Substitutions at the interface of a nanobody and a bacterial cyclophilin-like domain

The surface that the nanobody covers is formed by strands, a short helical turn and neighbouring loops, and it mixes aromatic side chains with charged ones. It belongs to a bacterial cyclophilin-like domain-containing protein, of which the sequence here may be a single domain. All structures and binding outcomes are computed, and none has been tested by experiment.

Target sequence: MDIRVTLDGRAVEADVNDSPAARDLATLLPLTLELRDFDGTERIGYPPRELTTEGAPAPVAARVGDIAYYVPWGNLALFHRDGPSASADLLVLGHIDAAPDRLAGAGRITIEAAS

Starting nanobody: QVQLVESGGGLVQPGGSLRLSCAASGSVFNIILMGWYRQAPGEQRESVASMTIDGITNYADSVKGRFTISRDNAKNTVALQMNSLKPEDTAVYYCHALQELTTEIGQYWGQGTQVTVSS

The predicted pose of the binder on its target:
Amino acid sequence: MDIRVTLDGRAVEADVNDSPAARDLATLLPLTLELRDFDGTERIGYPPRELTTEGAPAPVAARVGDIAYYVPWGNLALFHRDGPSASADLLVLGHIDAAPDRLAGAGRITIEAAS
Amino acid sequence: QVQLVESGGGLVQPGGSLRLSCAASGSVFNIILMGWYRQAPGEQRESVASMTIDGITNYADSVKGRFTISRDNAKNTVALQMNSLKPEDTAVYYCHALQELTTEIGQYWGQGTQVTVSS
């Protein structure tokens, strides 16, 4: 599914993968989240409901630019530094291709379906 | 600053029940999530249950159906009802909270309360 993402009102290149959780996120679009820093590594915001964990692929480590879902807290995370080792609790949903400073400073993300 | 104080731990036989409570005090505005973690000797700390301010819950698979989290937003308290306890539930249980600040998320932990399930 093609998406359109803005950070603080300015467009960035981004994609979502085909995981069940990423498809579940797509049902919530258009989505606007206020972002807050966590631990100096990620910007987090809370979607209006939890995402599915059924059928999740093998876990992968989060890397700079990844957008992920953290199951225990129910938040989306935008990584501006490399994240933790692979864990079943962290579902990578896609990737945002933006400069690290742009990611680290993001206060608001908007995600829309492109068509 | 938020301080979390747990109570309710103890020794119980397999199949028994305990209720843990945690009260948040200090600057207790915008506590967007409260929950419980546990850590057994030699293990990593793991999430047990959580509840957002809007009532959305998450439970570890190992406790689903046996544990129930509840939250009083007005008093900033969270409780964990633990039924059908097993020896595998033996751990130190930590209260956990997230606070939404203007630009960041604050994270707070209690000191922990011991739960021991043994005959």
């Amino acid at each position: 599914m093609d998406i359109r993402v803005t950070l603080d009102g300015r467009a960035v290149e981004a994609d979502v993968n085909d995981s069940p959780a990423a498809r579940d996120l797509a049902t919530l679009l258009p989505l606007t989240l206020e972002l807050r820093d966590f631990d100096g590594t990620e910007r987090i915001g809370y979607p209006p409901r939890e995402l599915t964990t059924e059928g999740a692929p093998a876990p992968v480590a989060a890397r700079v630019g990844d957008i992920a879902y953290y199951v225990p807290w129910g938040n989306l995370a935008l990584f501006h530094r490399d994240g933790p080792s692979a864990s079943a609790d962290l579902l990578v949903l896609g990737h945002i291709d933006a400069a690290p400073d742009r990611l680290a400073g993001a206060g608001r993300i908007t995600i829309e379906a492109a068509s | 600053q938020v301080q979390l104080v747990e109570s309710g731990g103890g020794l119980v036989q397999p199949g028994g029940s305990l209720r843990l409570s945690c009260a948040a005090s200090g600057s207790v505005f915008n506590i967007i999530l409260m929950g419980w973690y546990r850590q057994a000797p030699g293990e990593q700390r793991e999430s047990v249950a959580s509840m957002t301010i809007d009532g959305i819950t998450n439970y570890a698979d190992s406790v689903k159906g046996r544990f129930t989290i509840s939250r009083d937003n007005a008093k900033n308290t969270v409780a964990l009802q633990m039924n059908s306890l097993k020896p595998e539930d033996t751990a130190v249980y930590y209260c956990h909270a997230l606070q939404e600040l203007t630009t960041e998320i604050g994270q707070y932990w209690g000191q922990g309360t011991q739960v021991t399930v043994s005959s």

Numbering is sequential along each chain and follows no antibody scheme. In the starting model, the binder's CDR3 runs alongside the target strand bearing R36, D37 and F38, while CDR1, CDR2 and framework residues approach the target's Y46 and its helical turn, V71 to W73. Each mutant is made from the best design so far, the incumbent, and compared with it. Substitutions are always in the binder.

The first mutant, I105→V in CDR3, ranks about level with the starting design. Isoleucine packs against the target's R36, F38 and I44 and makes backbone hydrogen bonding with D37. Valine, one carbon shorter, keeps all of this except the contact with F38, and the salt bridge from binder E100 to target R36 also disappears. A smaller branched hydrophobe seems tolerable, but it brings no gain and I105 stays.

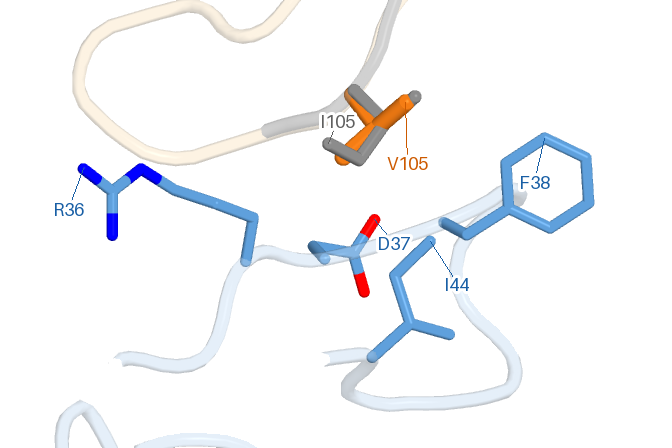
The I105→V site beside target R36, D37, F38 and I44, with the old side chain in gray, the new one in orange and target residues in blue. The close-ups each come from a single predicted structure, whose polar contacts are dashed; the text follows the consensus of the predictions, so the two can differ.

L33→D in CDR1 comes out far behind in the prediction. Leucine rests on the target's W73, whereas the aspartate mutant cannot be placed on the target with confidence. A carboxylate is costly to strip of water and probably gains little from lying against an indole ring.

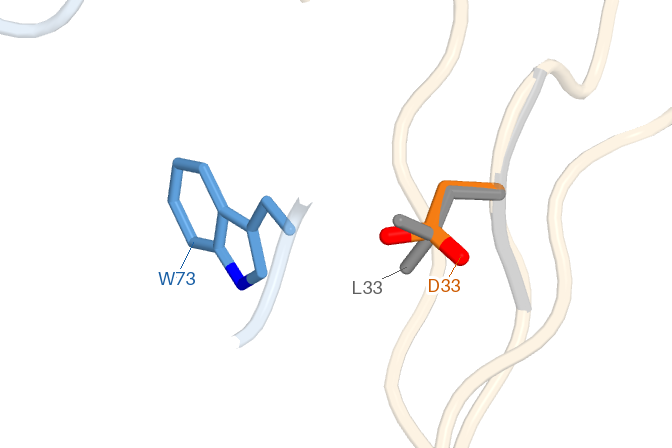
L33→D laid onto the earlier design's pose, with target W73.

With L98→M in CDR3, predicted binding is much weaker. L98 also packs against target W73, and its replacement leaves no reliable model of the complex. Since methionine is hydrophobic too, the site may depend on the compact, branched shape of leucine.

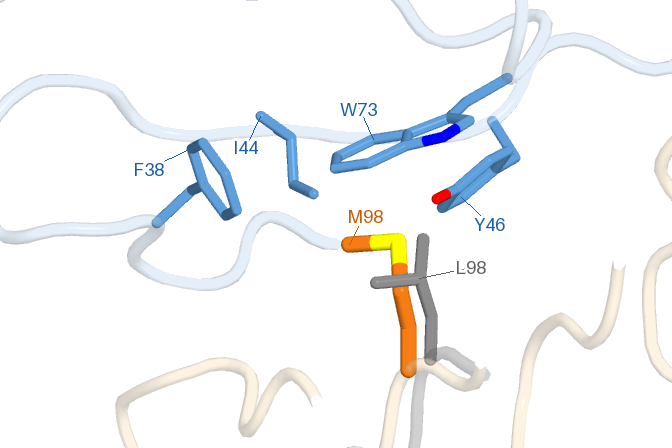
L98→M with target F38, I44, Y46 and W73.

I56→W in CDR2 is predicted to stabilize the complex. Isoleucine only grazes the target's P48, but tryptophan hydrogen-bonds to E50 and packs against E50, P72, W73 and G74. The indole offers both a broad face and an NH donor, which plausibly suits a place where the helical turn lies near an acidic loop residue. This mutant becomes the incumbent.

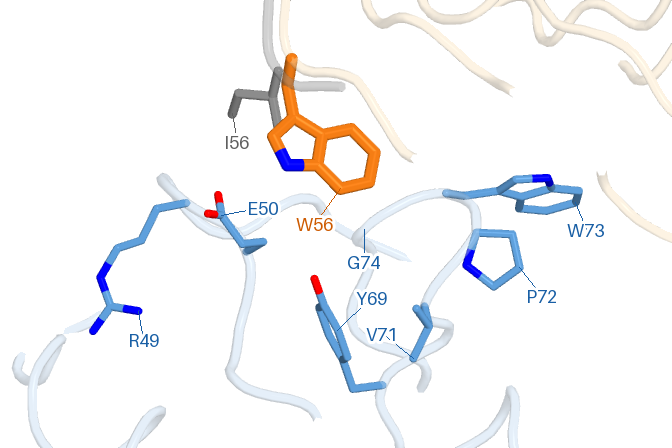
I56→W with target R49, E50, Y69, V71, P72, W73 and G74.

T102→E in CDR3 ranks higher than that design. The backbone of T102 hydrogen-bonds to target R36, while glutamate makes only a glancing contact with it, so the contacts do not account for the gain. A negative charge near the arginine may help at a distance, although no salt bridge from this position appears. E102 is carried forward with W56.

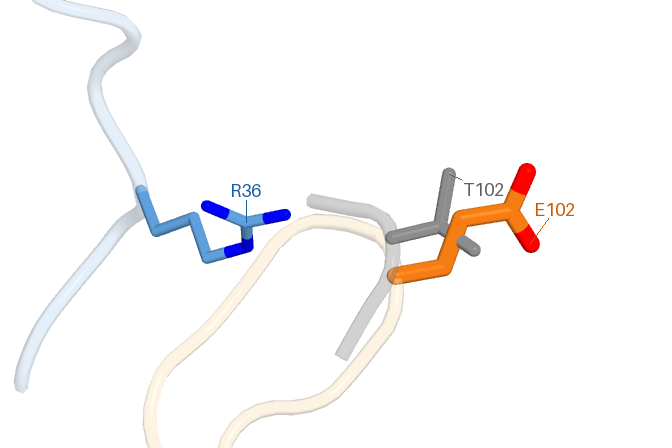
T102→E beside target R36.

The CDR3 mutant E104→P is predicted to destabilize the complex severely. Glutamate packs on the target's D37 despite their like charges, and with proline no dependable binding pose emerges. Position 104 lies between binder T103 and I105, both of which pair with the backbone of D37. Proline restricts backbone geometry and lacks an amide hydrogen, so it may disrupt that pairing.

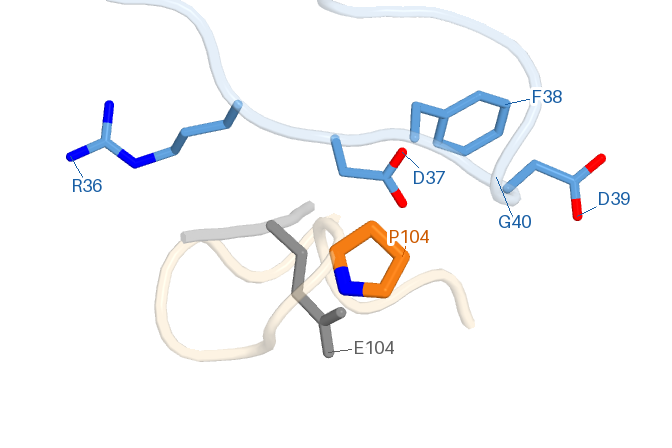
E104→P laid onto the earlier design's pose, with target R36, D37, F38, D39 and G40.

At the same position, E104→D leaves the ranking essentially unchanged. The shorter acid still packs on target D37, and the close approach of like charges is no longer seen. Any relief of repulsion is apparently too small to matter, and the incumbent keeps E104.

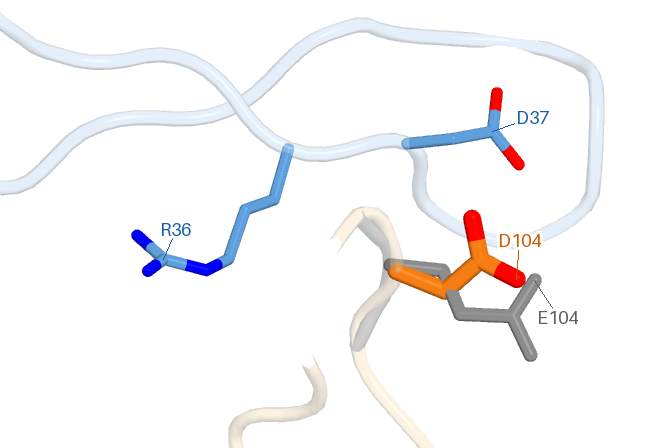
E104→D beside target R36 and D37.

Predicted binding is weaker for E102→Y. Tyrosine, like glutamate, merely brushes target R36, so the contacts do not distinguish them. Glutamate has now outranked both threonine and tyrosine, which is consistent with a benefit from negative charge here, though it does not prove one.

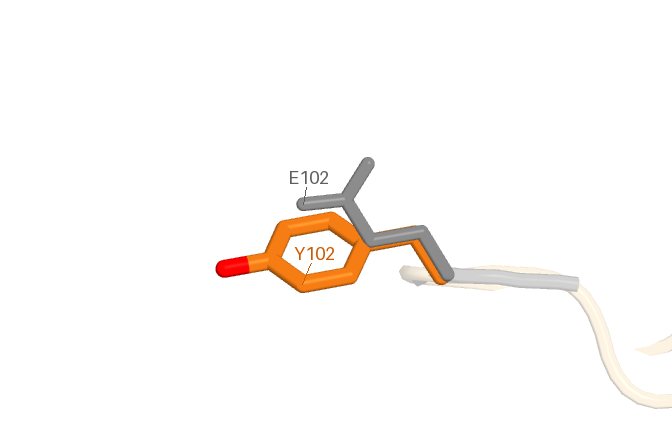
E102→Y, with no target residue close enough to be drawn.

I105→E ranks far lower than the incumbent. The packing of isoleucine on target R36, F38 and I44 gives way to a complex too uncertain to interpret. Although an arginine is nearby, a carboxylate here would also have to lie against phenylalanine and isoleucine. Together with the tolerance of valine, this suggests that the site needs a nonpolar side chain.

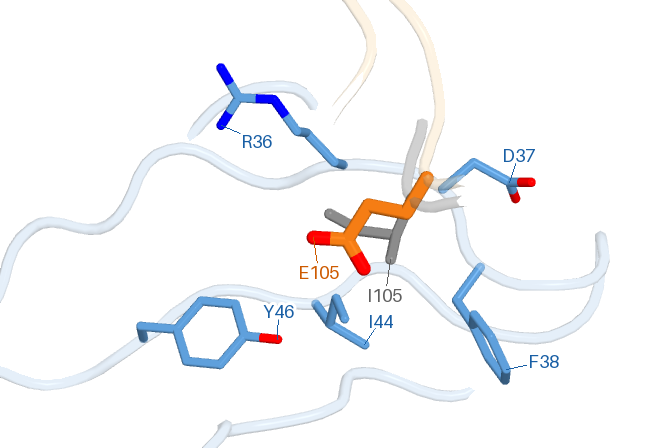
I105→E laid onto the earlier design's pose, with target R36, D37, F38, I44 and Y46.

The double mutant L33→S/T103→N comes out behind in the prediction. Serine loses the contact that leucine makes with target W73, while asparagine preserves the backbone pairing of position 103 with target D37. The lost packing is the more visible explanation, but neither substitution is examined alone.

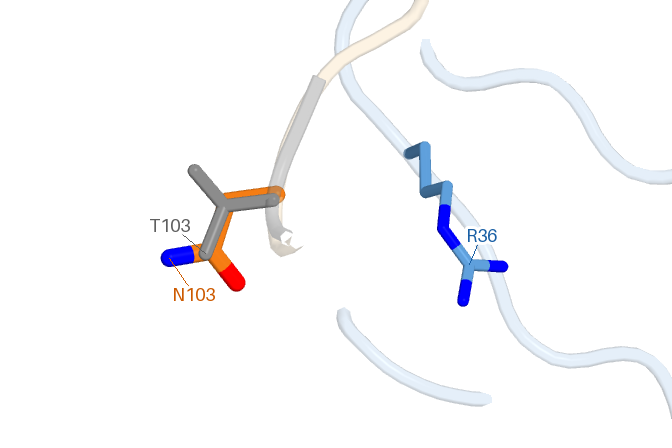
The T103→N site of the double mutant, with target R36.

Combining S50→T in CDR2 with E100→Q in CDR3 makes predicted binding much weaker. In the incumbent, S50 hydrogen-bonds to the backbone of target P72, and E100 packs and forms a salt bridge with target R36. The mutant has no trustworthy pose. Threonine's added methyl could crowd the turn, and glutamine gives up the charge, but their shares cannot be separated. The salt bridge was also lost in I105→V without evident cost, so it should not be assumed to be the cause.

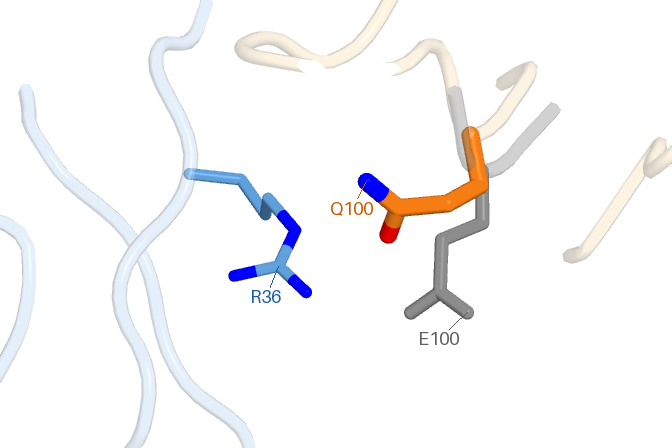
The E100→Q site of the double mutant, with target R36.

Q107→M in CDR3 also falls far behind in the prediction. Glutamine lies against the target's F38 and W73, and with methionine the binder's placement becomes uncertain. Aromatic neighbours evidently do not guarantee that a more hydrophobic residue will fit. The amide may have a role that the packing contacts do not reveal.

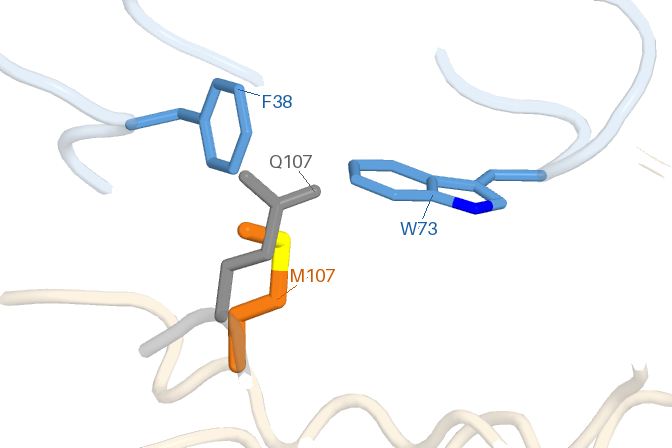
Q107→M with target F38 and W73.

E102→P/Q107→E is predicted to destabilize the complex greatly. The light contact of E102 with target R36 and the packing of Q107 on F38 and W73 have no counterpart, as the mutant does not dock convincingly. Proline may distort CDR3, and glutamate would put a charge against aromatic rings. Either could be responsible.

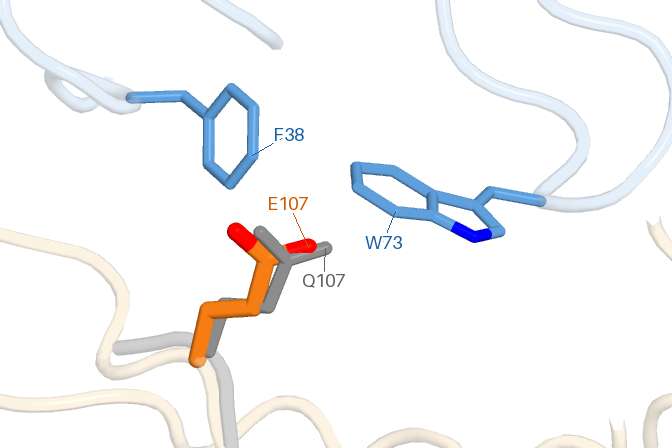
The Q107→E site of the double mutant, laid onto the earlier design's pose, with target F38 and W73.

In CDR1, I32→V ranks lower. Isoleucine packs on the target's Y46, whereas valine makes no persistent contact with the target. The same shortening that is tolerated at position 105 is costly here, perhaps because position 32 has no other partner once the tyrosine is out of reach.

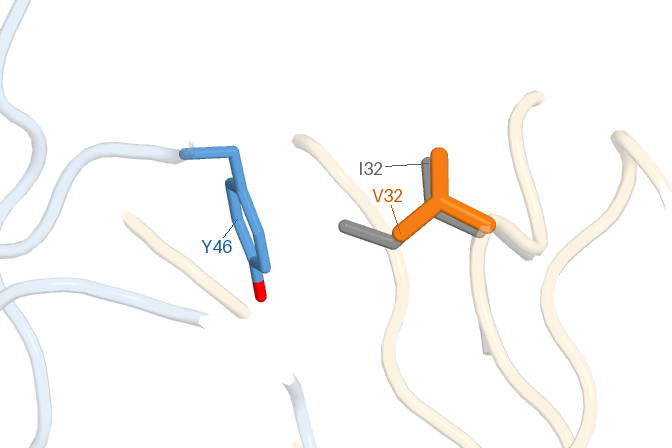
I32→V beside target Y46.

For W56→V, predicted binding is far weaker. Valine keeps neither the hydrogen bond to target E50 nor the packing on E50, P72, W73 and G74, and finds nothing lasting in their place. Both valine and the original isoleucine rank below tryptophan, which suggests that hydrophobicity alone is insufficient without the reach and hydrogen bonding of the indole.

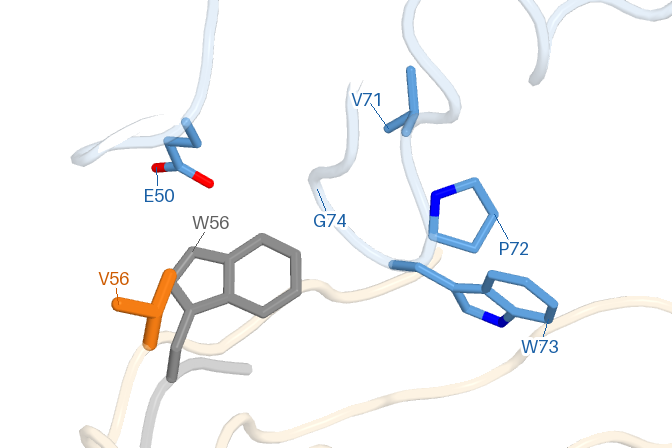
W56→V with target E50, V71, P72, W73 and G74.

The CDR3 pair E104→D/G106→L comes out far ahead in the prediction. D104 no longer packs on target D37, though their like charges remain close, and neither glycine nor leucine at 106 holds a steady contact with the target. Elsewhere, the backbone of binder E102 gains a hydrogen bond to target R36. Because E104→D alone made no difference to the same incumbent, the gain probably comes from L106, by itself or in concert with D104. Replacing a flexible glycine may help hold the loop in its binding shape, an effect that the contacts cannot confirm. Both substitutions enter the incumbent.

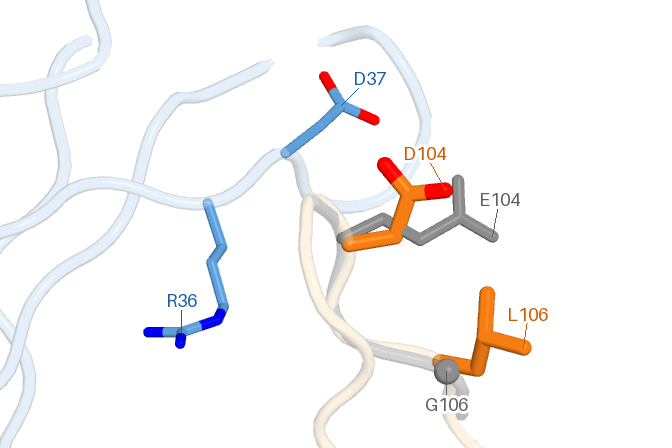
E104→D/G106→L with target R36 and D37.

Against this design, L33→F ranks much lower. Phenylalanine still packs on target W73, as leucine does, but binder W56 loses its packing on P72, W73 and G74. The larger ring seems to keep its own contact at the expense of another residue's. With the aspartate and serine mutants, this points to a site that needs a hydrophobe of about leucine's size.

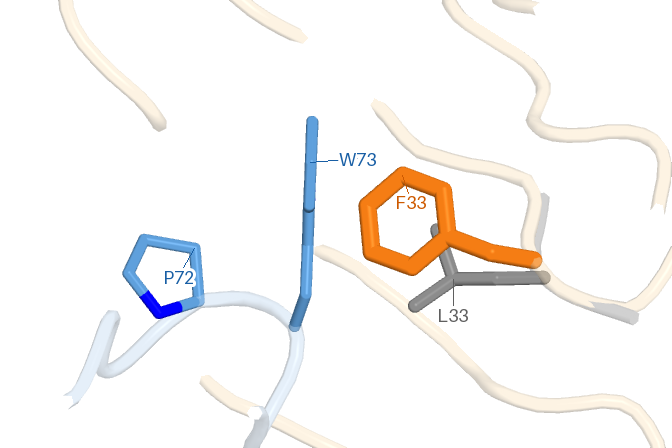
L33→F with target P72 and W73.

N58→K/D104→E is predicted to destabilize the complex substantially. In CDR2, N58 packs on target V71 and P72, while lysine retains only V71, and binder W56 loses its contact with G74. E104 regains packing on target D37, still close to its like charge. The long lysine may unsettle the fit around the helical turn, but glutamate is not tested alone beside L106, so the loss cannot be assigned to either substitution.

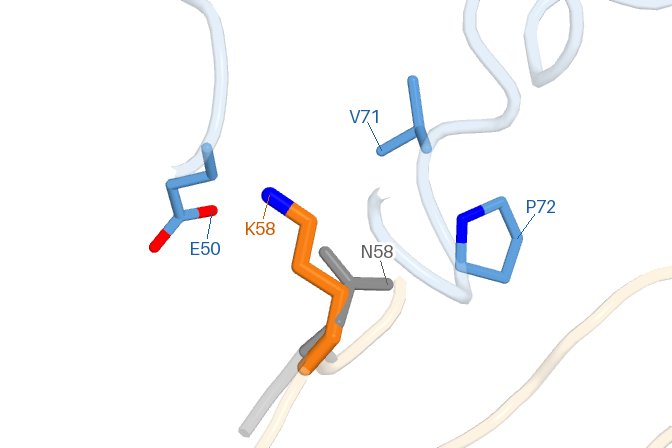
The N58→K site of the double mutant, with target E50, V71 and P72.

The best design overall carries I56→W/T102→E/E104→D/G106→L. It ranks far above the starting nanobody, and its interface is predicted with confidence.

Final nanobody: QVQLVESGGGLVQPGGSLRLSCAASGSVFNIILMGWYRQAPGEQRESVASMTIDGWTNYADSVKGRFTISRDNAKNTVALQMNSLKPEDTAVYYCHALQELETDILQYWGQGTQVTVSS

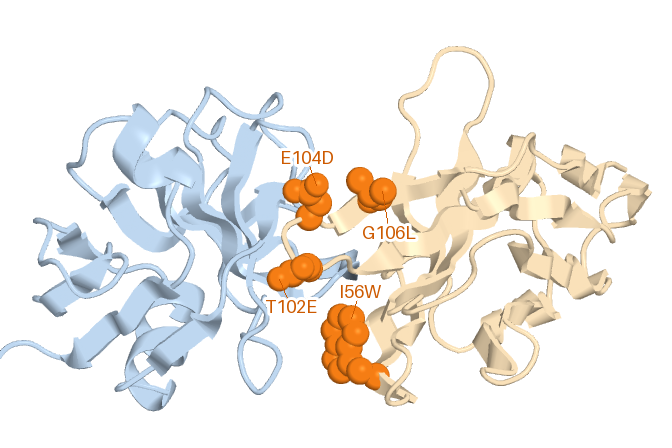
The whole final complex, with the target in pale blue, the binder in pale orange and side chains that differ from the start as orange spheres.

The predictions favor a binder that fits closely around the target's helical turn while pairing with the strand at D37. Around target W73 they favor leucine at binder positions 33 and 98, and tryptophan at 56, which covers the turn and hydrogen-bonds to target E50. Binder Y37, S47, S50, N58 and H96 complete this part of the interface, though none is varied alone. Target Y46 is better served by isoleucine than by valine at 32, the patch of R36, F38 and I44 by isoleucine or valine at 105, and F38 by glutamine at 107.

Along the strand, the favored CDR3 keeps the backbone pairing of 103 and 105 with target D37, places glutamates at 100 and 102 near target R36, and combines D104 with L106, which may act through loop shape. The predictions disfavor charge at the hydrophobic positions 33 and 105, proline at 104, smaller side chains at 32 and 56, and extra bulk at 33. Even methionine fares poorly at 98 and 107, so on this surface the shape of a side chain appears to matter as much as its hydrophobicity.